# Substitutions in a minibinder against the XerC core-binding domain

The target is the core-binding domain of the tyrosine recombinase XerC from Neisseria meningitidis serogroup B: MGLDGLAAYLDAYLENIVREGKSEHTVAAYRRDLQELLALLEEMPSANPSNCTRGDFVQALRRLSGRGLGERTLARKLSSWRQYCVWLV

The starting design is a 90-residue minibinder: PSLSEILEKIFNEAVSEIKAGGDPEEIAEKLREIAEKAANFIDSPSLKKFAKWVNEIADAIKKGKKISSHVLFYLKAGFYLVFEHIEERE

The target's site is largely helical, with a hydrophobic surface around Leu37, Phe57, Leu78 and Trp81, bordered by Arg54, Arg62, Glu71 and Arg82. The binder meets it mainly through helices 3 and 4.

All structures and outcomes here come from computed models of the complex, with nothing measured. Each trial is compared with the parent, the best design so far, and its substitutions are kept only if the variant becomes the new parent.

## The hydrophobic surface and its borders

Problem: What happens when Phe73Asn and Tyr74Lys enter helix 4?

Solution: The variant is a far poorer predicted binder. In the parent, Phe73 lies against target Leu37, Leu41 and Phe57, and Tyr74 against target Leu34, Trp81 and Tyr84. The variant cannot be placed reliably, probably because polar side chains suit this greasy surface badly.

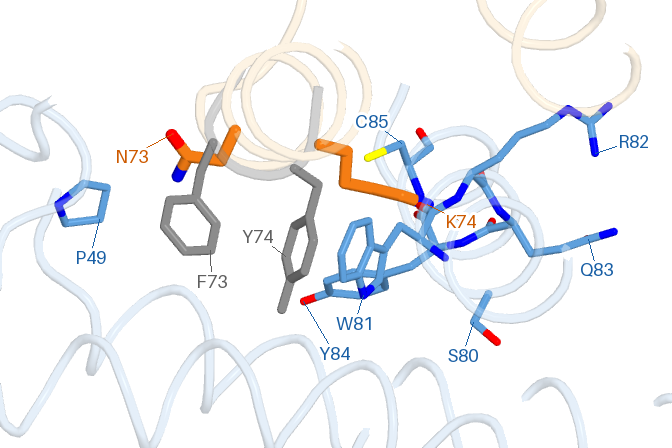
Phe73Asn and Tyr74Lys overlaid on the parent's pose near target Pro49, Trp81 and Tyr84, with old side chains gray, new ones orange and target residues blue. Dashes in these pictures mark polar contacts in a single prediction; only those that persist from model to model count as bonds in the text.

Problem: How do Ser44Leu, Glu56Met and Leu81Arg fare together?

Solution: They score far below the parent, with no dependable model of the complex. The substitutions remove side chains that hydrogen-bond to target Glu71 and pair with target Arg82. They also put a charge where Leu81 nestles among target Leu61, Leu74, Leu78 and Trp81. Any of these could be costly.

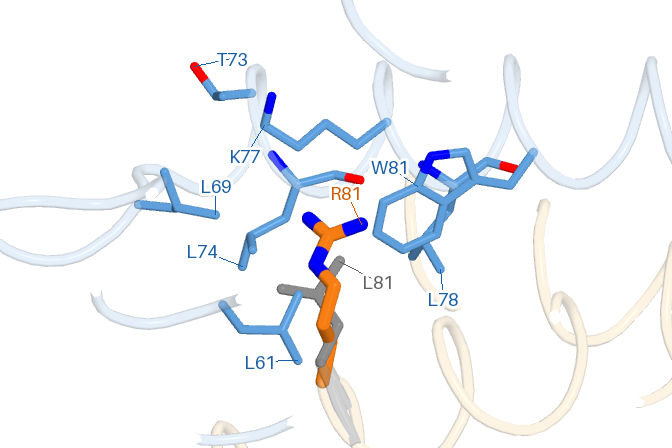
Leu81Arg overlaid on the parent's pose, with target Leu61, Leu74, Leu78 and Trp81.

Problem: What follows from Ser44His with Val82Arg?

Solution: The calculation strongly disfavors the pair and leaves the binder's position uncertain. The parent's loop residue Ser44 hydrogen-bonds to target Glu71, while Val82 in helix 4 only grazes target Leu78. A long, charged arginine may fit poorly there, though its effect is not isolated.

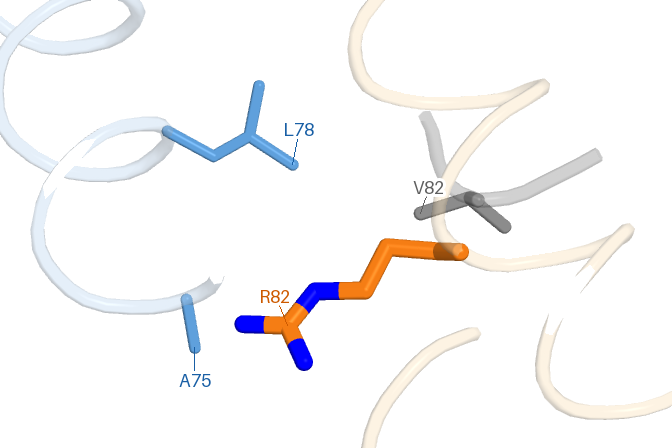
Val82Arg with target Ala75 and Leu78.

Problem: Do Ala60Leu and Phe83Gln change the prediction?

Solution: The variant scores about level with the parent. Leu60 in helix 3 reaches target Val89, where alanine has no steady partner, and Gln83 rests against target Arg54 as phenylalanine does. Losses elsewhere, including the salt bridge from Glu8 to target Arg54, may offset the added packing.

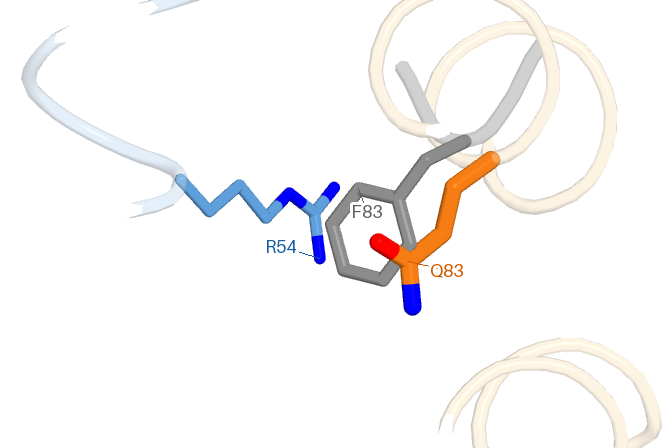
Phe83Gln with target Arg54.

Problem: What is the effect of Glu8Asp, Ser46Asn and Leu81Lys?

Solution: They are predicted to destabilize the complex greatly, and no trustworthy arrangement emerges. In the parent, Glu8 in helix 1 pairs with target Arg54, and Ser46 hydrogen-bonds to target Glu71 and Ala75. A charge in Leu81's hydrophobic pocket is again a plausible cause, but the other substitutions may contribute.

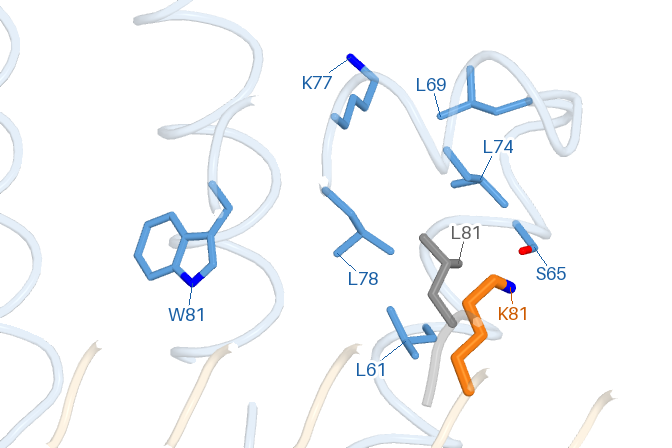
Leu81Lys with target Leu61, Leu74, Leu78 and Trp81.

Problem: How does Gly78Trp fare alone?

Solution: It gives a poorer predicted binder. Glycine in helix 4 hardly meets target Leu78 and Trp81, whereas tryptophan presses against both and against target Arg82. Meanwhile, Ser46 and Lys49 lose contacts with target Ala75, suggesting that the bulky ring disturbs the seating of helix 3.

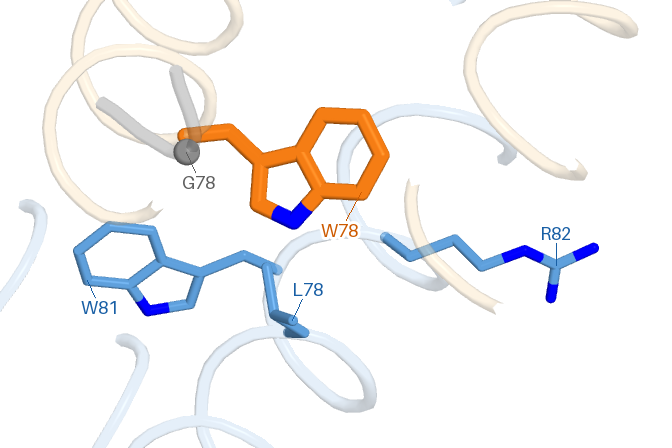
Gly78Trp with target Leu78, Trp81 and Arg82.

## Helix 3 and the neighboring face of helix 4

Problem: What does Ser46Arg do near the start of helix 3?

Solution: It scores far above the parent, and this variant becomes the new parent. Serine hydrogen-bonds to target Glu71 and Ala75. Arginine keeps the backbone hydrogen bond to target Glu71, lies along that glutamate and forms a salt bridge with it. Charge pairing probably explains the gain, perhaps helped by new packing between Trp53 and target Leu78.

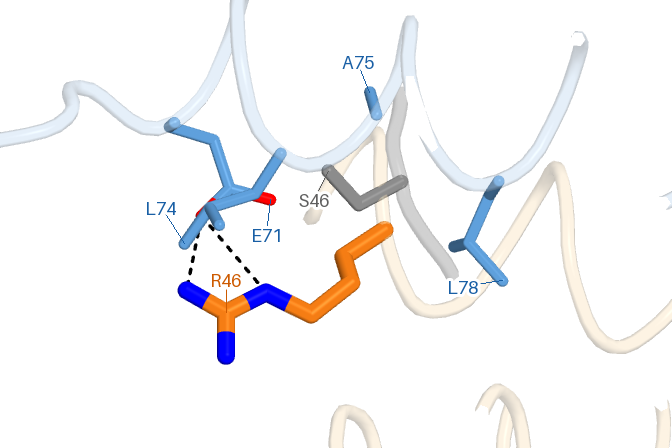
Ser46Arg with target Glu71, Leu74, Ala75 and Leu78.

Problem: With Arg46 in place, what comes of Trp53Tyr, Val71Phe and Tyr80Gln?

Solution: The set is heavily disfavored by the calculation, which finds no reliable placement. The parent's Trp53 covers target Leu78, Trp81, Arg82 and Cys85; Val71 meets target Cys85 and Leu88; and Tyr80 lies on target Arg54 and Phe57. Reshaping all these surfaces at once may spoil the fit.

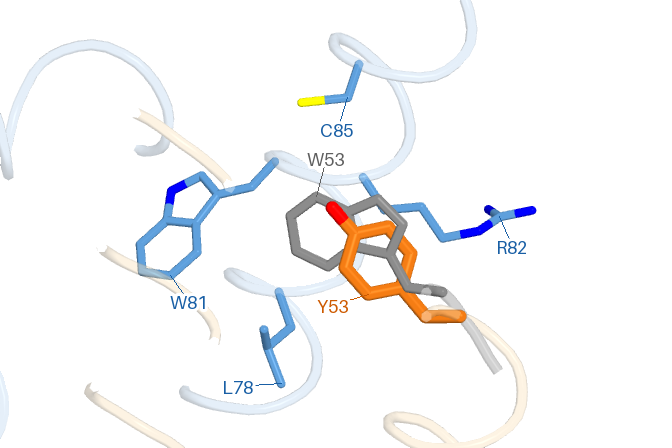
Trp53Tyr overlaid on the parent's pose, with target Leu78, Trp81, Arg82 and Cys85.

Problem: How does the complex respond to Ala60Lys and Gly78Glu?

Solution: The pair is predicted to destabilize it severely. Both original residues make only faint contact, whereas Lys60 hydrogen-bonds to the backbone of target Val86 and Glu78 pairs with target Arg82. However, the binder shifts, and Arg46 loses its backbone hydrogen bond and packing with target Glu71. The new contacts seem to come at the expense of the overall fit.

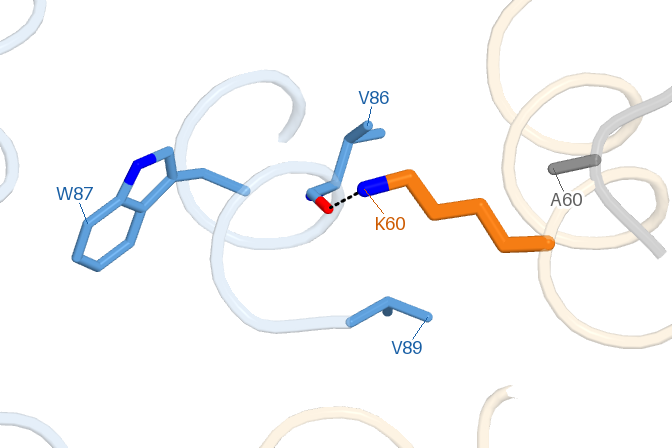
Ala60Lys with target Val86, Trp87 and Val89.

Problem: Where do Glu56Met and Ile67Val leave the design?

Solution: It scores far below the parent and has no convincing docked model. Methionine cannot keep Glu56's salt bridge to target Arg82, while the loop residue Ile67 only brushes target Val89. The lost charge pair is the likelier cause, although neither substitution is tested alone.

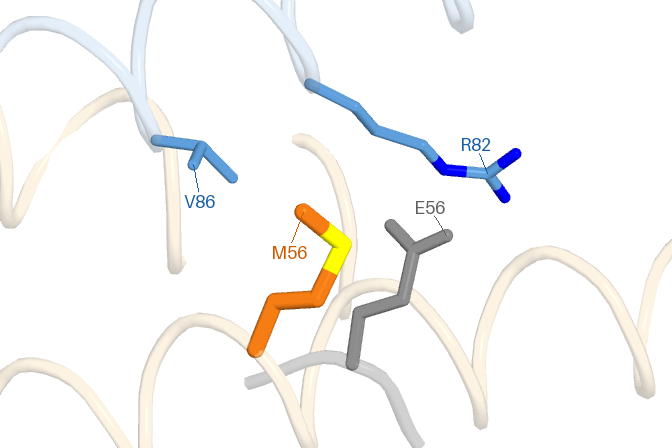
Glu56Met with target Arg82 and Val86.

Problem: What about Lys76Val in helix 4?

Solution: This is a much poorer predicted binder, with an unresolved position on the target. Lysine lies against target Phe57 and hydrogen-bonds to the backbone of target Cys52. Short, branched valine lacks that reach and polar tip and is less suited to a helix, any of which may explain the drop.

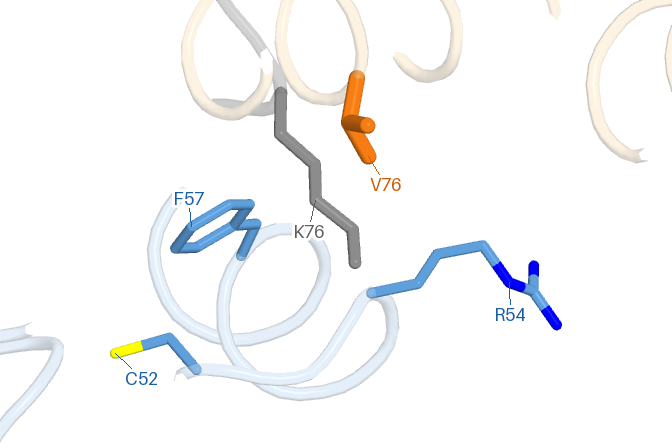
Lys76Val with target Cys52, Arg54 and Phe57.

Problem: What results from Lys49Glu with Val71Ala?

Solution: The calculation favors the pair, and both join Arg46 in the parent. Like lysine, Glu49 hydrogen-bonds to target Ser79, but it also forms a salt bridge with target Arg82. Ala71 only skims target Cys85 and Leu88, against which valine sits snugly. The charge reversal looks the more likely source of the gain, but the trial does not separate them.

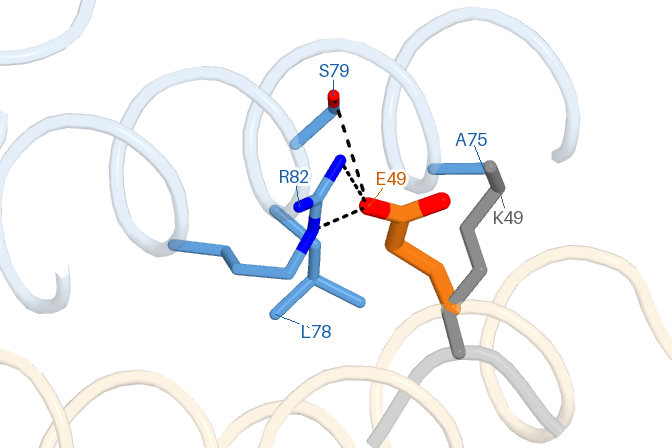
Lys49Glu with target Ala75, Leu78, Ser79 and Arg82.

## The start of helix 4 and the central packing

Problem: How do Ser44Lys and Ser69Trp compare with this parent?

Solution: They score far below it. The serines scarcely contact the target, whereas Lys44 meets target Glu71 and Trp69 meets target Asn48 and Pro49. Elsewhere, Glu8 loses its packing with target Arg54, and His70 with target Tyr9. Larger residues at the edges may unsettle existing contacts.

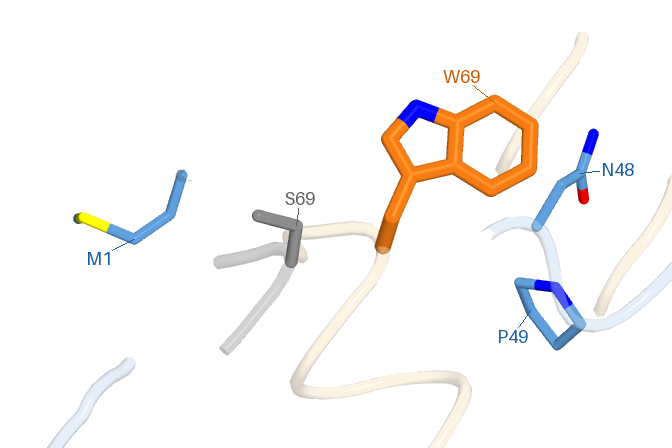
Ser69Trp with target Met1, Asn48 and Pro49.

Problem: What do Trp53Tyr, His70Gln and Gly78Leu do together?

Solution: A far poorer predicted binder results. Tyr53 gains target Val86 but lacks tryptophan's contacts with target Leu78 and Trp81. Gln70 gives up histidine's packing with target Tyr9 and its hydrogen bond to the backbone of target Gly5. The binder's new Leu78 makes almost no contact, so the lost ring packing probably goes uncompensated.

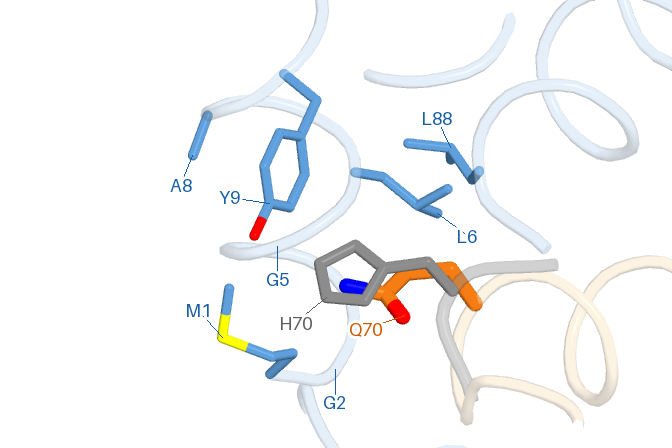
His70Gln with target Met1, Gly5, Leu6, Tyr9 and Leu88.

Problem: What is predicted for Ala71Ile, Phe73Leu and Leu81Arg?

Solution: They are expected to destabilize the complex sharply, and the model settles on no clear arrangement. Positions 71 and 73, near target Leu88 and Phe57 respectively, stay hydrophobic. Suspicion therefore falls on the charge at 81, whose leucine sits among target leucines and Trp81, though this remains an inference.

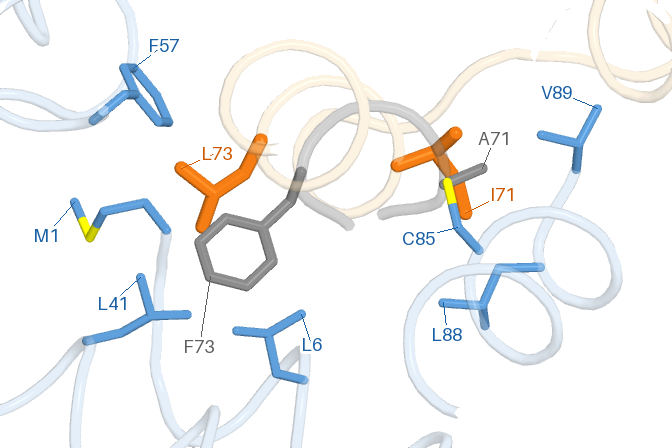
Phe73Leu and Ala71Ile with target Leu6, Leu41, Phe57, Cys85 and Leu88.

Problem: How does Tyr74Leu fare by itself?

Solution: The calculation is essentially indifferent, so tyrosine stays. Leucine keeps the contacts with target Leu37 and Tyr84, loses those with target Leu34 and Trp81, and adds target Cys85. Hydrophobic bulk appears to matter more here than the ring or its hydroxyl.

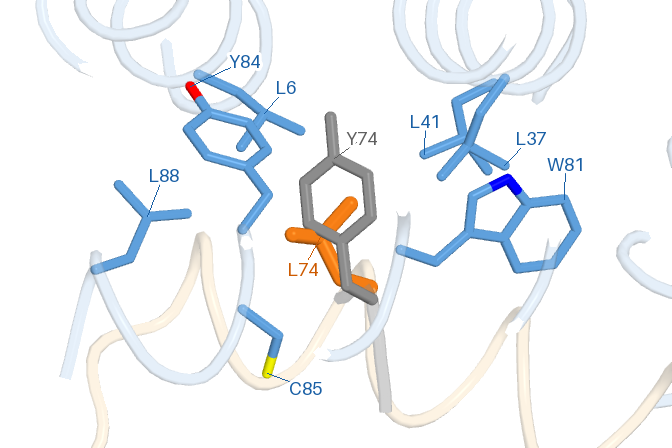
Tyr74Leu with target Leu37, Trp81, Tyr84 and Cys85.

Problem: What happens with Trp53Phe, Phe73Ile and Gly78Ala?

Solution: The variant is a better predicted binder and becomes the parent. Phe53 retains tryptophan's packing with target Trp81, Arg82 and Cys85. Ile73 trades a broad patch, including target Leu37 and Phe57, for target Pro49, and Ala78 touches as lightly as glycine. Nearby, His70 gains a hydrogen bond to target Tyr84, and Ala71 settles against target Leu88. These contacts do not clearly explain the gain or single out a substitution.

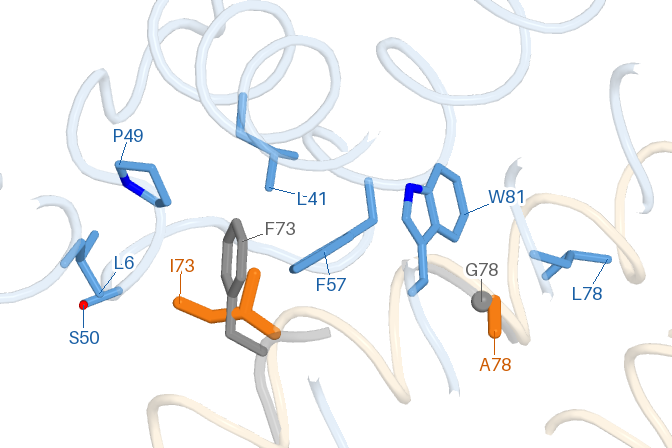
Phe73Ile and Gly78Ala with target Pro49, Phe57, Leu78 and Trp81.

## The whole interface

The best design scores far above the start and carries Ser46Arg, Lys49Glu, Trp53Phe, Val71Ala, Phe73Ile and Gly78Ala: PSLSEILEKIFNEAVSEIKAGGDPEEIAEKLREIAEKAANFIDSPRLKEFAKFVNEIADAIKKGKKISSHALIYLKAAFYLVFEHIEERE

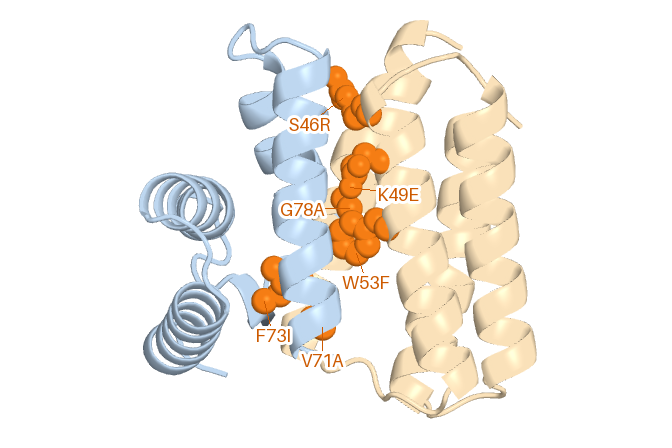
The final complex, with the target pale blue, the binder pale orange and side chains that differ from the start as orange spheres.

The predictions favor a hydrophobic center, with the binder's Phe53, Tyr74, Ala77 and Leu81 gathered around target Trp81. Leucine serves about equally at 74, and position 73 need not be aromatic. On either side, His70 meets target Tyr9 and Tyr84, while Tyr80 and the long side chain of Lys76 cover target Phe57.

Around that center, they favor complementary charges. Arg46 opposite target Glu71 has the clearest support, since it is tested alone. The best design also sets Glu49 and Glu56 against target Arg82, Glu8 against target Arg54, and Glu87 against target Arg62.

The calculation disfavors valine at 76 and tryptophan at 78, where glycine or alanine appears to fit best. Combined substitutions also argue, less directly, against a positive charge at 81, polar replacements at 73 and 74 together, and removing the acid at 56. Added contacts seem worth little when they displace helix 3 from the target.